Interviewer: The target is a YCII-related domain-containing protein: MRFDQHTVVLLGRPDDPPELPLDAADRIQQAHLAHQAGLVEQGAVLAAGPFLDGDDPRFTGFAVLSVDPQMARELYANDPAVSAGQLVARVLSWQVPEGVLRFAEVPVPTAMLETASGD

The starting antibody Fv is: VH: EVQLVESGGGLVKPGGSLRLSCAASGFNISDYNMHWVRQTPEKRLEWVATIFAVPDVTYFPDSVKGRFTISRDNAKNSLYLQMNSLRAEDTAVYYCARDQFSKETGLLVPFLVWGQGTTVTVSS VL: DIVMTQTPLSLSVTPGQPASISCKSSQRLEMLDELDRLNWYLQKPGQSPQLLIYYASNRFSGVPDRFSGSGSGTDFTLKISRVEAEDVGVYYCMQHKKLPYTFGGGTKVEIK

A model of the two together, with the target as the first chain:
Amino acid sequence: MRFDQHTVVLLGRPDDPPELPLDAADRIQQAHLAHQAGLVEQGAVLAAGPFLDGDDPRFTGFAVLSVDPQMARELYANDPAVSAGQLVARVLSWQVPEGVLRFAEVPVPTAMLETASGD
Amino acid sequence: EVQLVESGGGLVKPGGSLRLSCAASGFNISDYNMHWVRQTPEKRLEWVATIFAVPDVTYFPDSVKGRFTISRDNAKNSLYLQMNSLRAEDTAVYYCARDQFSKETGLLVPFLVWGQGTTVTVSS
Amino acid sequence: DIVMTQTPLSLSVTPGQPASISCKSSQRLEMLDELDRLNWYLQKPGQSPQLLIYYASNRFSGVPDRFSGSGSGTDFTLKISRVEAEDVGVYYCMQHKKLPYTFGGGTKVEIK
């Protein structure tokens, strides 16, 4: 059986993040959303979305990337929310049977990314 | 070449004020988390202030909160520490420092780049 | 605040011999990505601190192979397999899991 390999990013909440004024938290959220939208536009993020529910509420979202794990770490380390200690990104390699997953050939709409990052 | 150069240190009386500067070269200061870290005469290292790259959010330990402010001037590519109501325990060498991504691991490394420091002495 | 405790306070080492420095934190330093937020710095005489090890065990580019970091959770160790004259200075651990970021008290390494 042949396999496809994908880079995936799990987003979650850090323990005891820095307490920020409400307006600063809003500015970080807006910067985070802009960063995510940029990754989609560059084609680096193929699909992303929030977790609706789960056994471990520390994890808030999931993304599939077109880049290798090292590049994914760099891209998400540059996320303003990650760099300001408001999110943690865990990078994993994921293997699936060849052809099981297909991604759109056209750019993913920015509104879809904003929904996925709005956790 | 990435460099950080501090200036503005000196002798000041308790209760006085002093403004430190950190001139950055080789990078745009607006793109990075920037910090002030001080080293006491006893050689202890103590974090003093952070300004996050986006959106210029600042953070301080309780020991200096309300007395110190951190700011940057992107046009001059410079970082500042305004120190008010200085106390003897503020006597230290003050370093500015920058975070940096490691290309080998993709991890953000706090305090990877340091300046050479500027000395502040608070004494009667 | 997370308290960082370094031992010993000083080491006097014959050139070519190993050295080991302990750093213990009052709280666990890993987050949900299982990475320990602990860095090691060396301050050579008359210099500013410089990074040696980041995230417990990653040697920074250009740092000699004789330096290695290990440990996890609350207990961390910096080892120098063969101490050289250029390794003289004060070694600090630092946690960056939570603000305020905090340093160990330092370990002075000298050559005999």
């Amino acid at each position: 059986m042949r396999f496809d390999q994908h880079t995936v990013v799990l987003l979650g909440r850090p323990d005891d993040p820095p307490e920020l004024p409400l307006d600063a938290a809003d500015r970080i959220q807006q910067a985070h959303l802009a960063h995510q939208a940029g990754l989609v536009e560059q084609g680096a993020v193929l699909a992303a979305g929030p977790f609706l529910d789960g056994d471990d509420p520390r994890f808030t979202g999931f993304a599939v990337l077109s880049v290798d794990p090292q590049m994914a770490r760099e891209l998400y380390a540059n996320d303003p929310a990650v760099s300001a200690g408001q999110l943690v990104a865990r990078v994993l390699s994921w293997q699936v049977p060849e052809g099981v997953l297909r991604f759109a050939e056209v750019p993913v709409p920015t509104a879809m990314l904003e929904t996925a990052s709005g956790d | 070449e990435v460099q950080l150069v501090e200036s503005g240190g000196g002798l000041v009386k308790p209760g006085g004020s002093l403004r430190l500067s950190c001139a950055a070269s080789g990078f745009n200061i607006s793109d990075y988390n920037m910090h002030w870290v001080r080293q006491t005469p006893e050689k202890r290292l103590e974090w003093v202030a952070t300004i996050f790259a986006v959106p210029d959010v600042t953070y301080f330990p309780d020991s200096v909160k309300g007395r110190f402010t951190i700011s940057r001037d992107n046009a001059k590519n410079s970082l500042y520490l305004q120190m008010n109501s200085l106390r003897a325990e503020d006597t230290a060498v003050y370093y500015c420092a920058r975070d940096q991504f490691s290309k080998e691991t993709g991890l953000l490394v706090p305090f990877l780049v340091w300046g050479q420091g500027t000395t502040v002495t608070v004494s009667s | 605040d997370i308290v960082m405790t370094q031992t010993p306070l000083s080491l006097s080492v014959t050139p070519g011999q190993p050295a080991s420095i302990s750093c213990k934190s009052s709280q666990r330093l890993e987050m949900l990505d299982e990475l320990d937020r602990l860095n090691w710095y060396l301050q050579k005489p008359g210099q500013s601190p410089q990074l040696l090890i980041y995230y417990a065990s990653n040697r920074f580019s250009g740092v000699p192979d004789r330096f290695s970091g290990s440990g996890s959770g609350t207990d961390f160790t910096l080892k120098i397999s063969r101490v050289e004259a250029e390794d003289v200075g004060v070694y600090y651990c630092m946690q960056h899991k939570k603000l305020p970021y905090t340093f160990g008290g330092g370990t002075k390494v000298e050559i005999k």

Designer: Every structure and binding effect here is predicted by computer, not measured.

Interviewer: Number each chain sequentially, with H: for heavy, L: for light and no prefix for the target. If we mutate L:aspartate 33 to asparagine, is the binder stronger or weaker?

Designer: Far weaker, in the prediction. L:Asp33 in CDR-L1 lies against Val88 and Arg90, and with asparagine the antibody has no reliable placement. The two side chains are similar in size, so the negative charge beside Arg90 probably matters. The starting design remains our reference, the best so far.

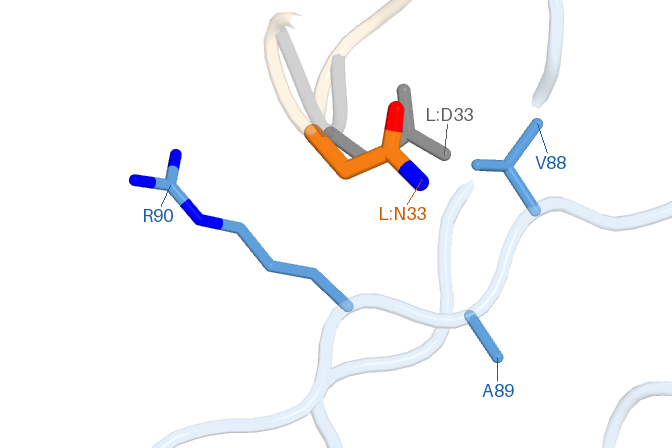
L:aspartate 33 to asparagine, overlaid on the earlier pose near Val88, Ala89 and Arg90, with the old side chain gray, the new one orange and target residues blue. These views use one predicted model apiece and draw its polar contacts as dashes; some don't hold up in repeat predictions, and the text doesn't count them.

Interviewer: Consider H:proline 55 to glycine with H:valine 57 to isoleucine. Worth it?

Designer: Not for binding; little change is expected. In CDR-H2, glycine trades proline's packing against Arg27 and Ile28 for a backbone hydrogen bond to Arg27. Isoleucine reaches beyond Ala24 to Leu20 and Ile28, and H:Val54 also meets Ile28. The extra packing may offset a floppier loop. Neither mutation is kept.

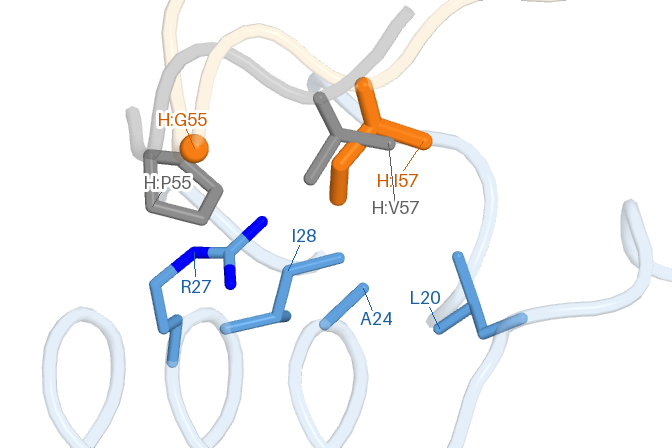
H:proline 55 to glycine and H:valine 57 to isoleucine, with Leu20, Ala24, Arg27 and Ile28.

Interviewer: Is it correct that L:aspartate 33 to arginine outperforms the reference?

Designer: Incorrect; it is predicted to underperform badly. The contacts with Val88 and Arg90 give way to an uncertain pose. A positive charge could repel Arg90, and both replacements at this position remove the acid.

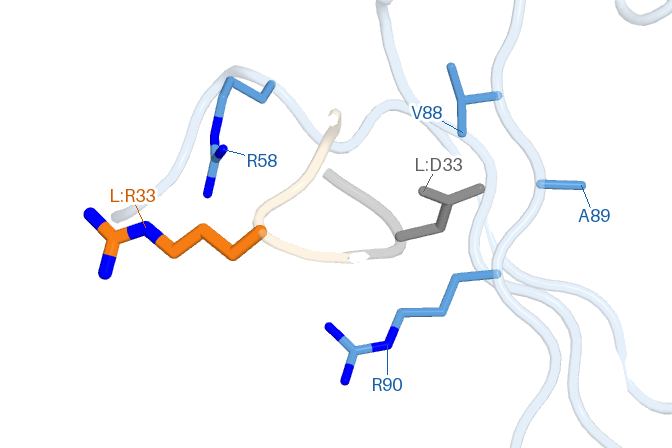
L:aspartate 33 to arginine, overlaid on the earlier pose near Arg58, Val88 and Arg90.

Interviewer: True or false: L:leucine 32 to isoleucine would beat the reference.

Designer: False, they roughly tie in the model. Either isomer nestles among Gly12, Arg58, Phe59 and Val88 and makes a backbone hydrogen bond to Arg90, so this patch seems to accept both shapes. H:Glu104 loses its backbone hydrogen bond to Gln70 without evident cost. Leucine stays.

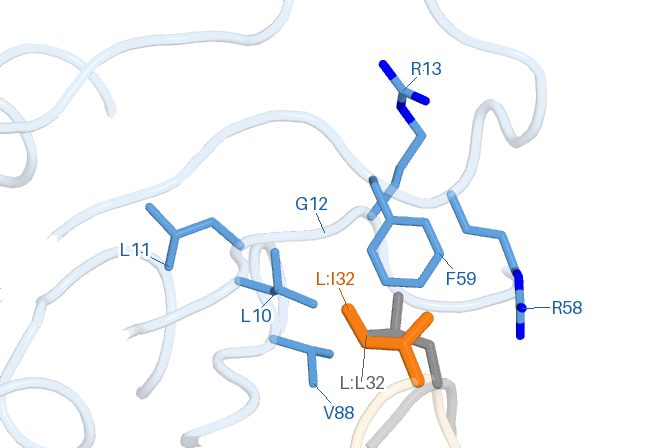
L:leucine 32 to isoleucine, with Gly12, Arg58, Phe59 and Val88.

Interviewer: With H:phenylalanine 52 to tyrosine and L:glutamate 34 to tryptophan, would the binder lose grip?

Designer: Yes, its predicted grip loosens greatly. In the reference, H:Phe52 rests on Ala84, while L:Glu34 lies along Arg90 and forms a salt bridge with it. The variant finds no convincing pose. Losing that bridge or adding bulk could be responsible, but this round cannot separate the mutations.

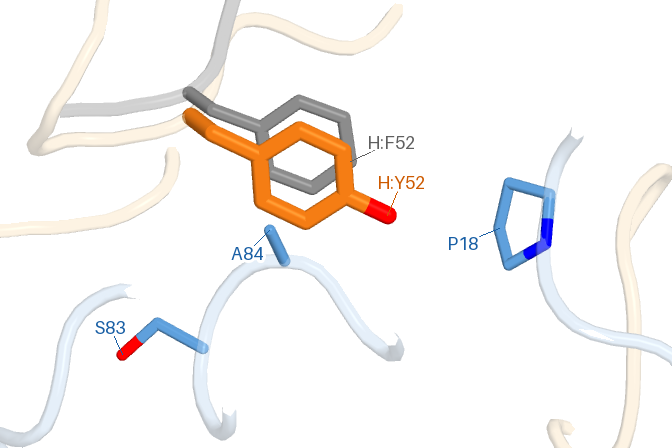
H:phenylalanine 52 to tyrosine, with Pro18, Ser83 and Ala84.

Interviewer: Up, down or flat: binding after H:tyrosine 59 to arginine?

Designer: Sharply down, as computed. This CDR-H2 tyrosine sits against Pro18 and Glu19, and with arginine the complex cannot be placed with confidence. Aromatic rings pair well with proline, and a flexible, charged chain may be a poor substitute.

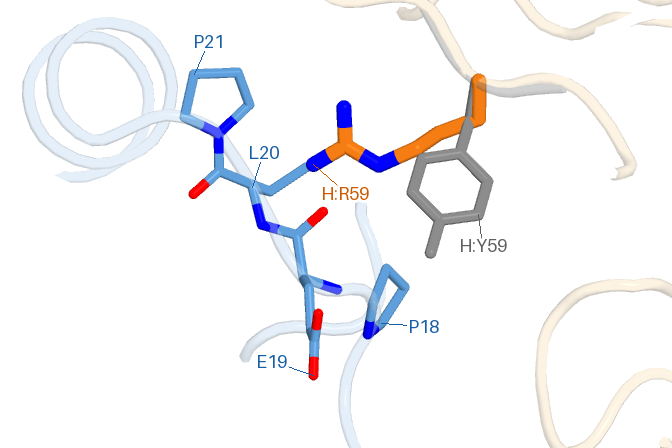
H:tyrosine 59 to arginine, overlaid on the earlier pose near Pro18, Glu19 and Leu20.

Interviewer: Would H:proline 55 to arginine make a stronger or weaker binder?

Designer: Much weaker, by prediction. Proline's contacts with Arg27 and Ile28 are replaced by no dependable binding arrangement. Glycine is tolerated here, at least alongside H:Ile57, so I suspect arginine's bulk or its charge next to Arg27.

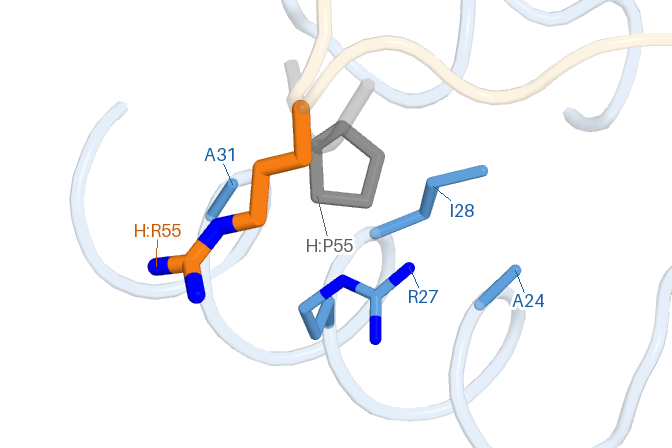
H:proline 55 to arginine, with Ala24, Arg27, Ile28 and Ala31.

Interviewer: How about H:phenylalanine 52 to leucine? Worth it?

Designer: Probably, yes. A large gain in binding is predicted, and this becomes the reference. Leucine touches Ala84 just as phenylalanine does, and L:Lys97 actually loses its salt bridge to Asp15, so the contacts don't explain the gain. Perhaps a smaller hydrophobic side chain lets CDR-H2 settle more comfortably.

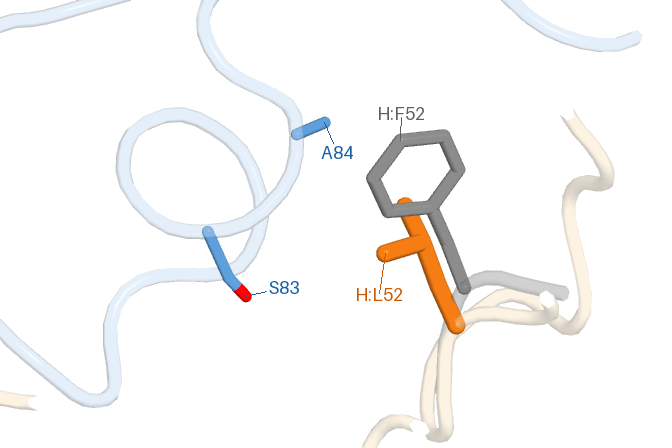
H:phenylalanine 52 to leucine, with Ser83 and Ala84.

Interviewer: Is it fair to say H:threonine 105 to asparagine outperforms that reference?

Designer: No, predicted performance is on par. Either residue only grazes Gln70 and Arg73 from CDR-H3, so exchanging small polar side chains probably has little to act on. Threonine stays.

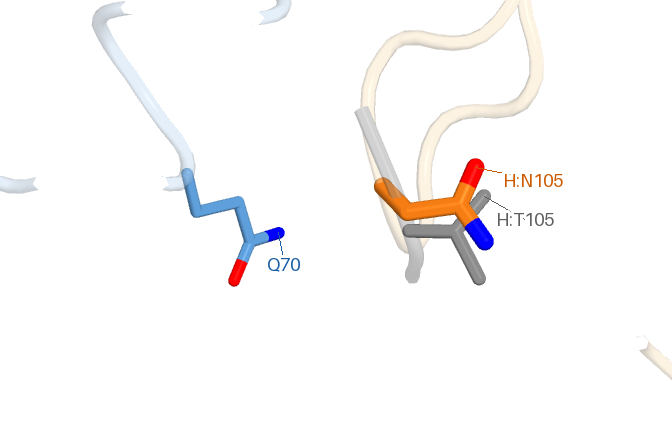
H:threonine 105 to asparagine, with Gln70.

Interviewer: True or false: H:asparagine 33 to phenylalanine plus H:phenylalanine 101 to asparagine would outperform the reference.

Designer: False, the pair is expected to fall far behind. Beforehand, H:Asn33 in CDR-H1 brushes Ser83, and H:Phe101 in CDR-H3 leans on Glu74 and Ala77 in a target helix. Afterward, no pose is trustworthy. Crowding near Ser83, lost hydrophobic packing on the helix, or both could be the cause.

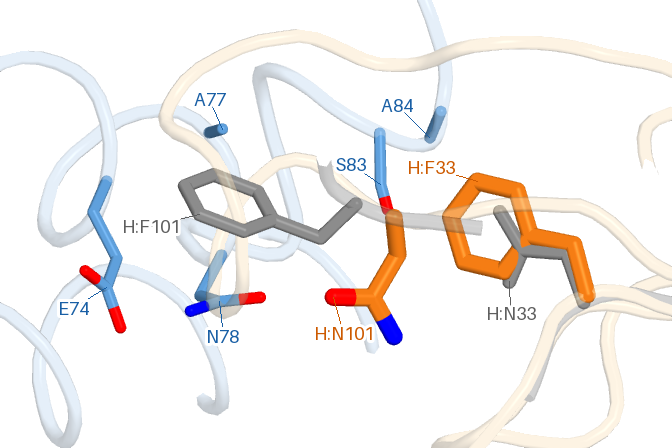
H:asparagine 33 to phenylalanine and H:phenylalanine 101 to asparagine, overlaid on the earlier pose near Glu74, Ala77 and Ser83.

Interviewer: Would H:valine 57 to isoleucine with H:leucine 108 to arginine loosen the grip?

Designer: No, the modelled grip tightens, and both enter the reference. Isoleucine keeps the Ala24 and Ile28 contacts that valine has by this stage. In CDR-H3, H:Leu108 hardly reaches Ala77, whereas arginine hydrogen-bonds to its backbone. H:Asn33 also gains a hydrogen bond to Ser83. Arginine's reach plausibly helps, but neither mutation appears alone, so the credit belongs to the pair.

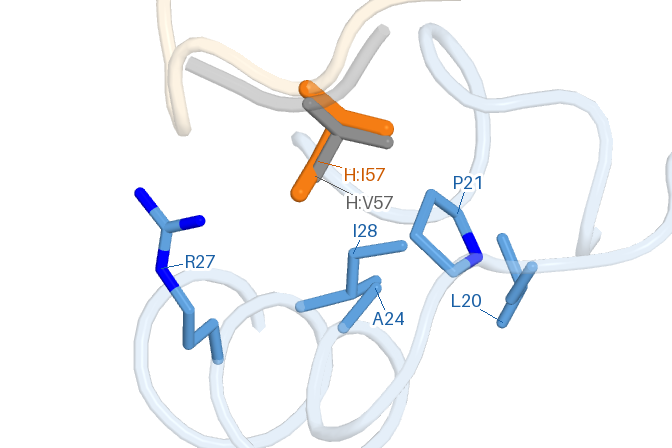
H:valine 57 to isoleucine, with Leu20, Ala24, Arg27 and Ile28.

Interviewer: On this background, is binding up, down or flat after H:tyrosine 59 to arginine?

Designer: Far down again in the prediction, though this time there is a pose. Tyrosine now covers Pro18 and Leu20 and hydrogen-bonds to the Ala84 backbone. Arginine retains that bond and Pro18, but lies against Ala84 instead of Leu20. Although H:Val54 picks up Pro80, H:Leu52 leaves Ser83 and H:Asp56 loses its salt bridge to Arg27. Both rounds suggest that the ring helps seat CDR-H2.

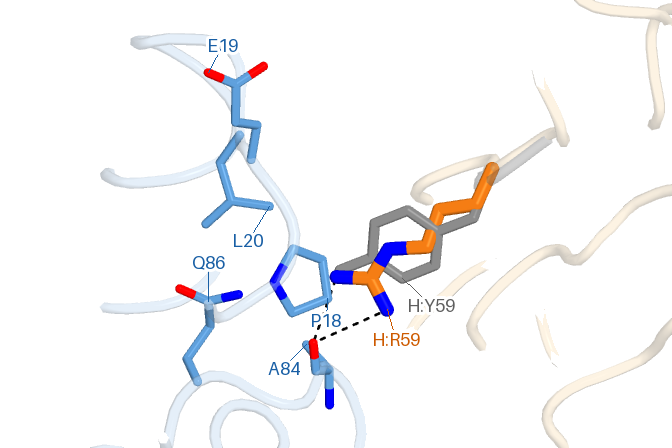
H:tyrosine 59 to arginine, with Pro18, Leu20 and Ala84.

Interviewer: If we mutate H:phenylalanine 101 to isoleucine, would you call the result stronger or weaker?

Designer: Stronger, as modelled, and it becomes the reference. Packing shifts from Ala77 and Asn78 to Glu74 and Ala77, while L:Leu32 gains contact with Arg13 and Val88. A compact, branched hydrophobe may fit this helix better and let the light chain close in.

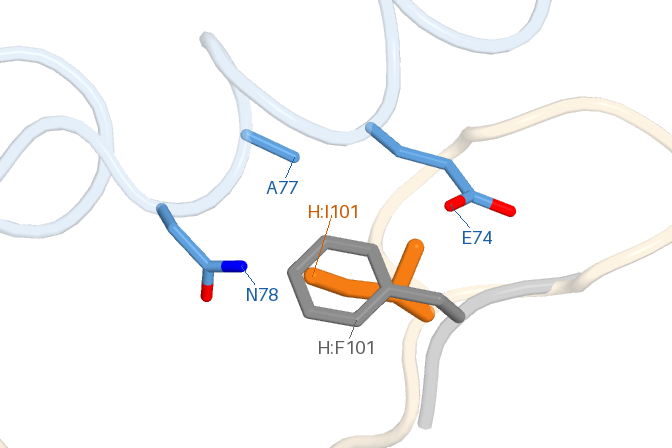
H:phenylalanine 101 to isoleucine, with Glu74, Ala77 and Asn78.

Interviewer: Is H:lysine 103 to serine worth making?

Designer: Not for binding; no real change is expected. Serine preserves this CDR-H3 position's backbone hydrogen bond to Gln70 but gives up the salt bridge to Glu74. That bridge may add little, as is common when water competes for the charges. Lysine is retained.

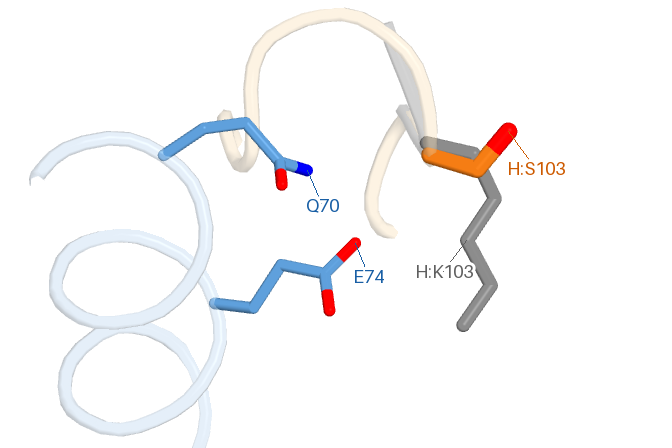
H:lysine 103 to serine, with Gln70 and Glu74.

Interviewer: Is it correct that H:isoleucine 101 to threonine with L:leucine 32 to tyrosine beats the reference?

Designer: Incorrect; its computed binding is weaker. Threonine holds Glu74 but loses Ala77. Tyrosine adds hydrogen bonds to the backbones of Leu10, Gly12 and Val88 and presses against Arg90, yet gives up Arg13 and Arg58. New hydrogen bonds may not repay lost packing, since polar groups must first shed water. Either mutation could be at fault.

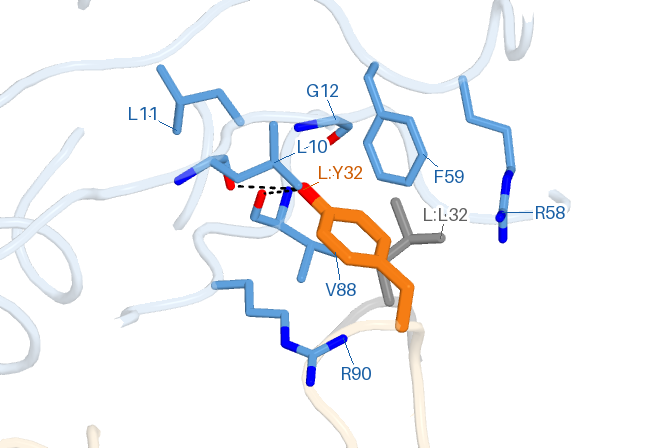
L:leucine 32 to tyrosine, with Leu10, Gly12, Phe59, Val88 and Arg90.

Interviewer: True or false: H:leucine 107 to glutamine would outperform the reference.

Designer: False, the prediction is about a tie. Leucine only skims Arg73 from CDR-H3, and glutamine makes no lasting contact, so there seems little to lose. The reference stands.

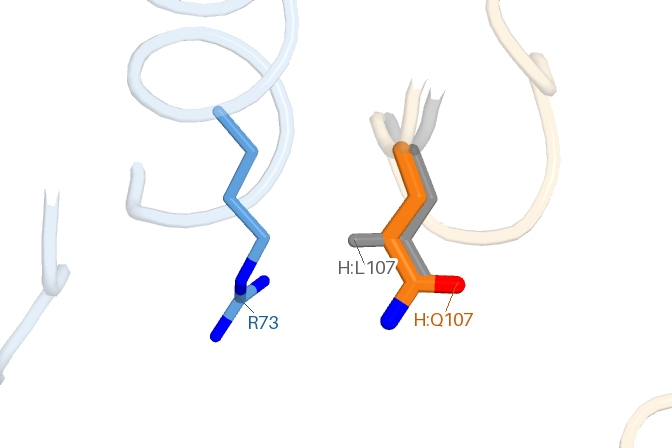
H:leucine 107 to glutamine, with Arg73.

Interviewer: Would the binder lose grip with H:glycine 106 to tyrosine and H:leucine 107 to glutamate?

Designer: Yes, its grip is predicted to loosen. Tyrosine makes fuller contact with Gln70, Arg73 and Glu74, which glycine merely brushes, and glutamate stays as marginal to Arg73 as leucine. However, H:Leu52 loses Ser83, H:Ile101 loses Glu74, and H:Lys103 loses its backbone hydrogen bond to Gln70. Replacing glycine may reshape the loop, though the added charge could also contribute.

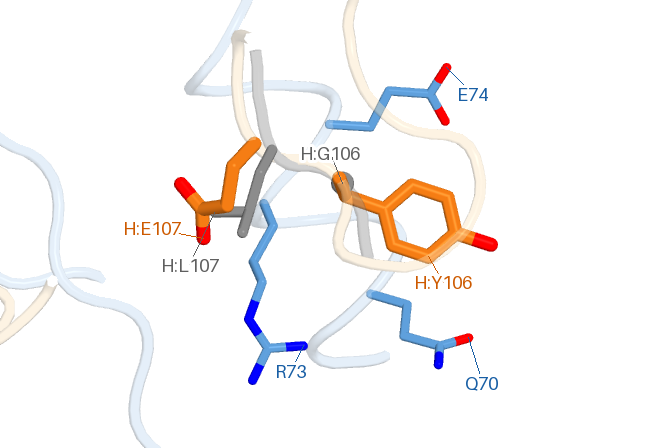
H:glycine 106 to tyrosine and H:leucine 107 to glutamate, with Gln70, Arg73 and Glu74.

Interviewer: Which design ranks highest overall?

Designer: The one carrying H:Leu52, H:Ile57, H:Ile101 and H:Arg108, with the light chain unchanged. It is predicted to bind far better than the start, and its interface is modelled with confidence.

Its sequence is: VH: EVQLVESGGGLVKPGGSLRLSCAASGFNISDYNMHWVRQTPEKRLEWVATILAVPDITYFPDSVKGRFTISRDNAKNSLYLQMNSLRAEDTAVYYCARDQISKETGLRVPFLVWGQGTTVTVSS VL: DIVMTQTPLSLSVTPGQPASISCKSSQRLEMLDELDRLNWYLQKPGQSPQLLIYYASNRFSGVPDRFSGSGSGTDFTLKISRVEAEDVGVYYCMQHKKLPYTFGGGTKVEIK

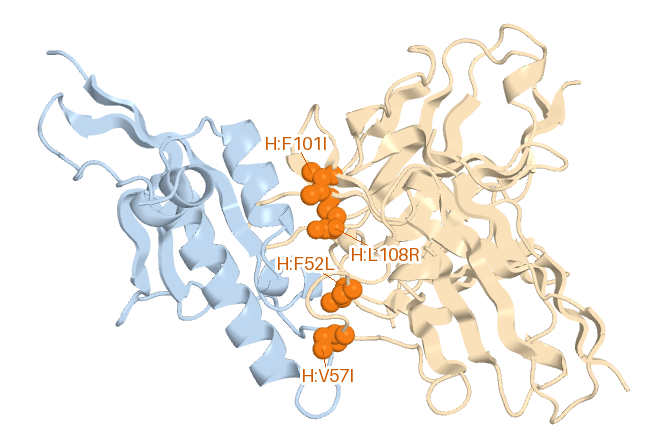
The whole final complex, with the target pale blue, the binder pale orange and side chains that differ from the start as orange spheres.

Interviewer: What does this target want from a binder?

Designer: In the light chain, the predictions favor acid beside Arg90. The evidence is clearest for L:Asp33, while L:Glu34 supplies the salt bridge. Next to them, L:32 suits leucine or isoleucine against Gly12, Phe59 and Val88. L:Met31 on Pro14, L:Lys98 paired with Asp16 and L:Leu99 on Pro18 extend the interface, though no round varies them.

In the heavy chain, they favor aliphatic side chains against the target's helices: H:Leu52 on Ser83 and Ala84, and H:Ile101 on Glu74 and Ala77, each ahead of phenylalanine. They also favor the ring of H:Tyr59 over Pro18 and Leu20, a compact residue at H:55 and, as a pair, H:Ile57 on Ala24 and Ile28 with H:Arg108 reaching the Ala77 backbone.

Single changes at H:103, H:105 and H:107 make little predicted difference. The models argue against arginine at L:33, H:55 or H:59. More tentatively, because these mutations come in pairs, they disfavor polar residues at H:101 and new aromatic bulk at H:33, H:106, L:32 or L:34, even where it adds local contacts.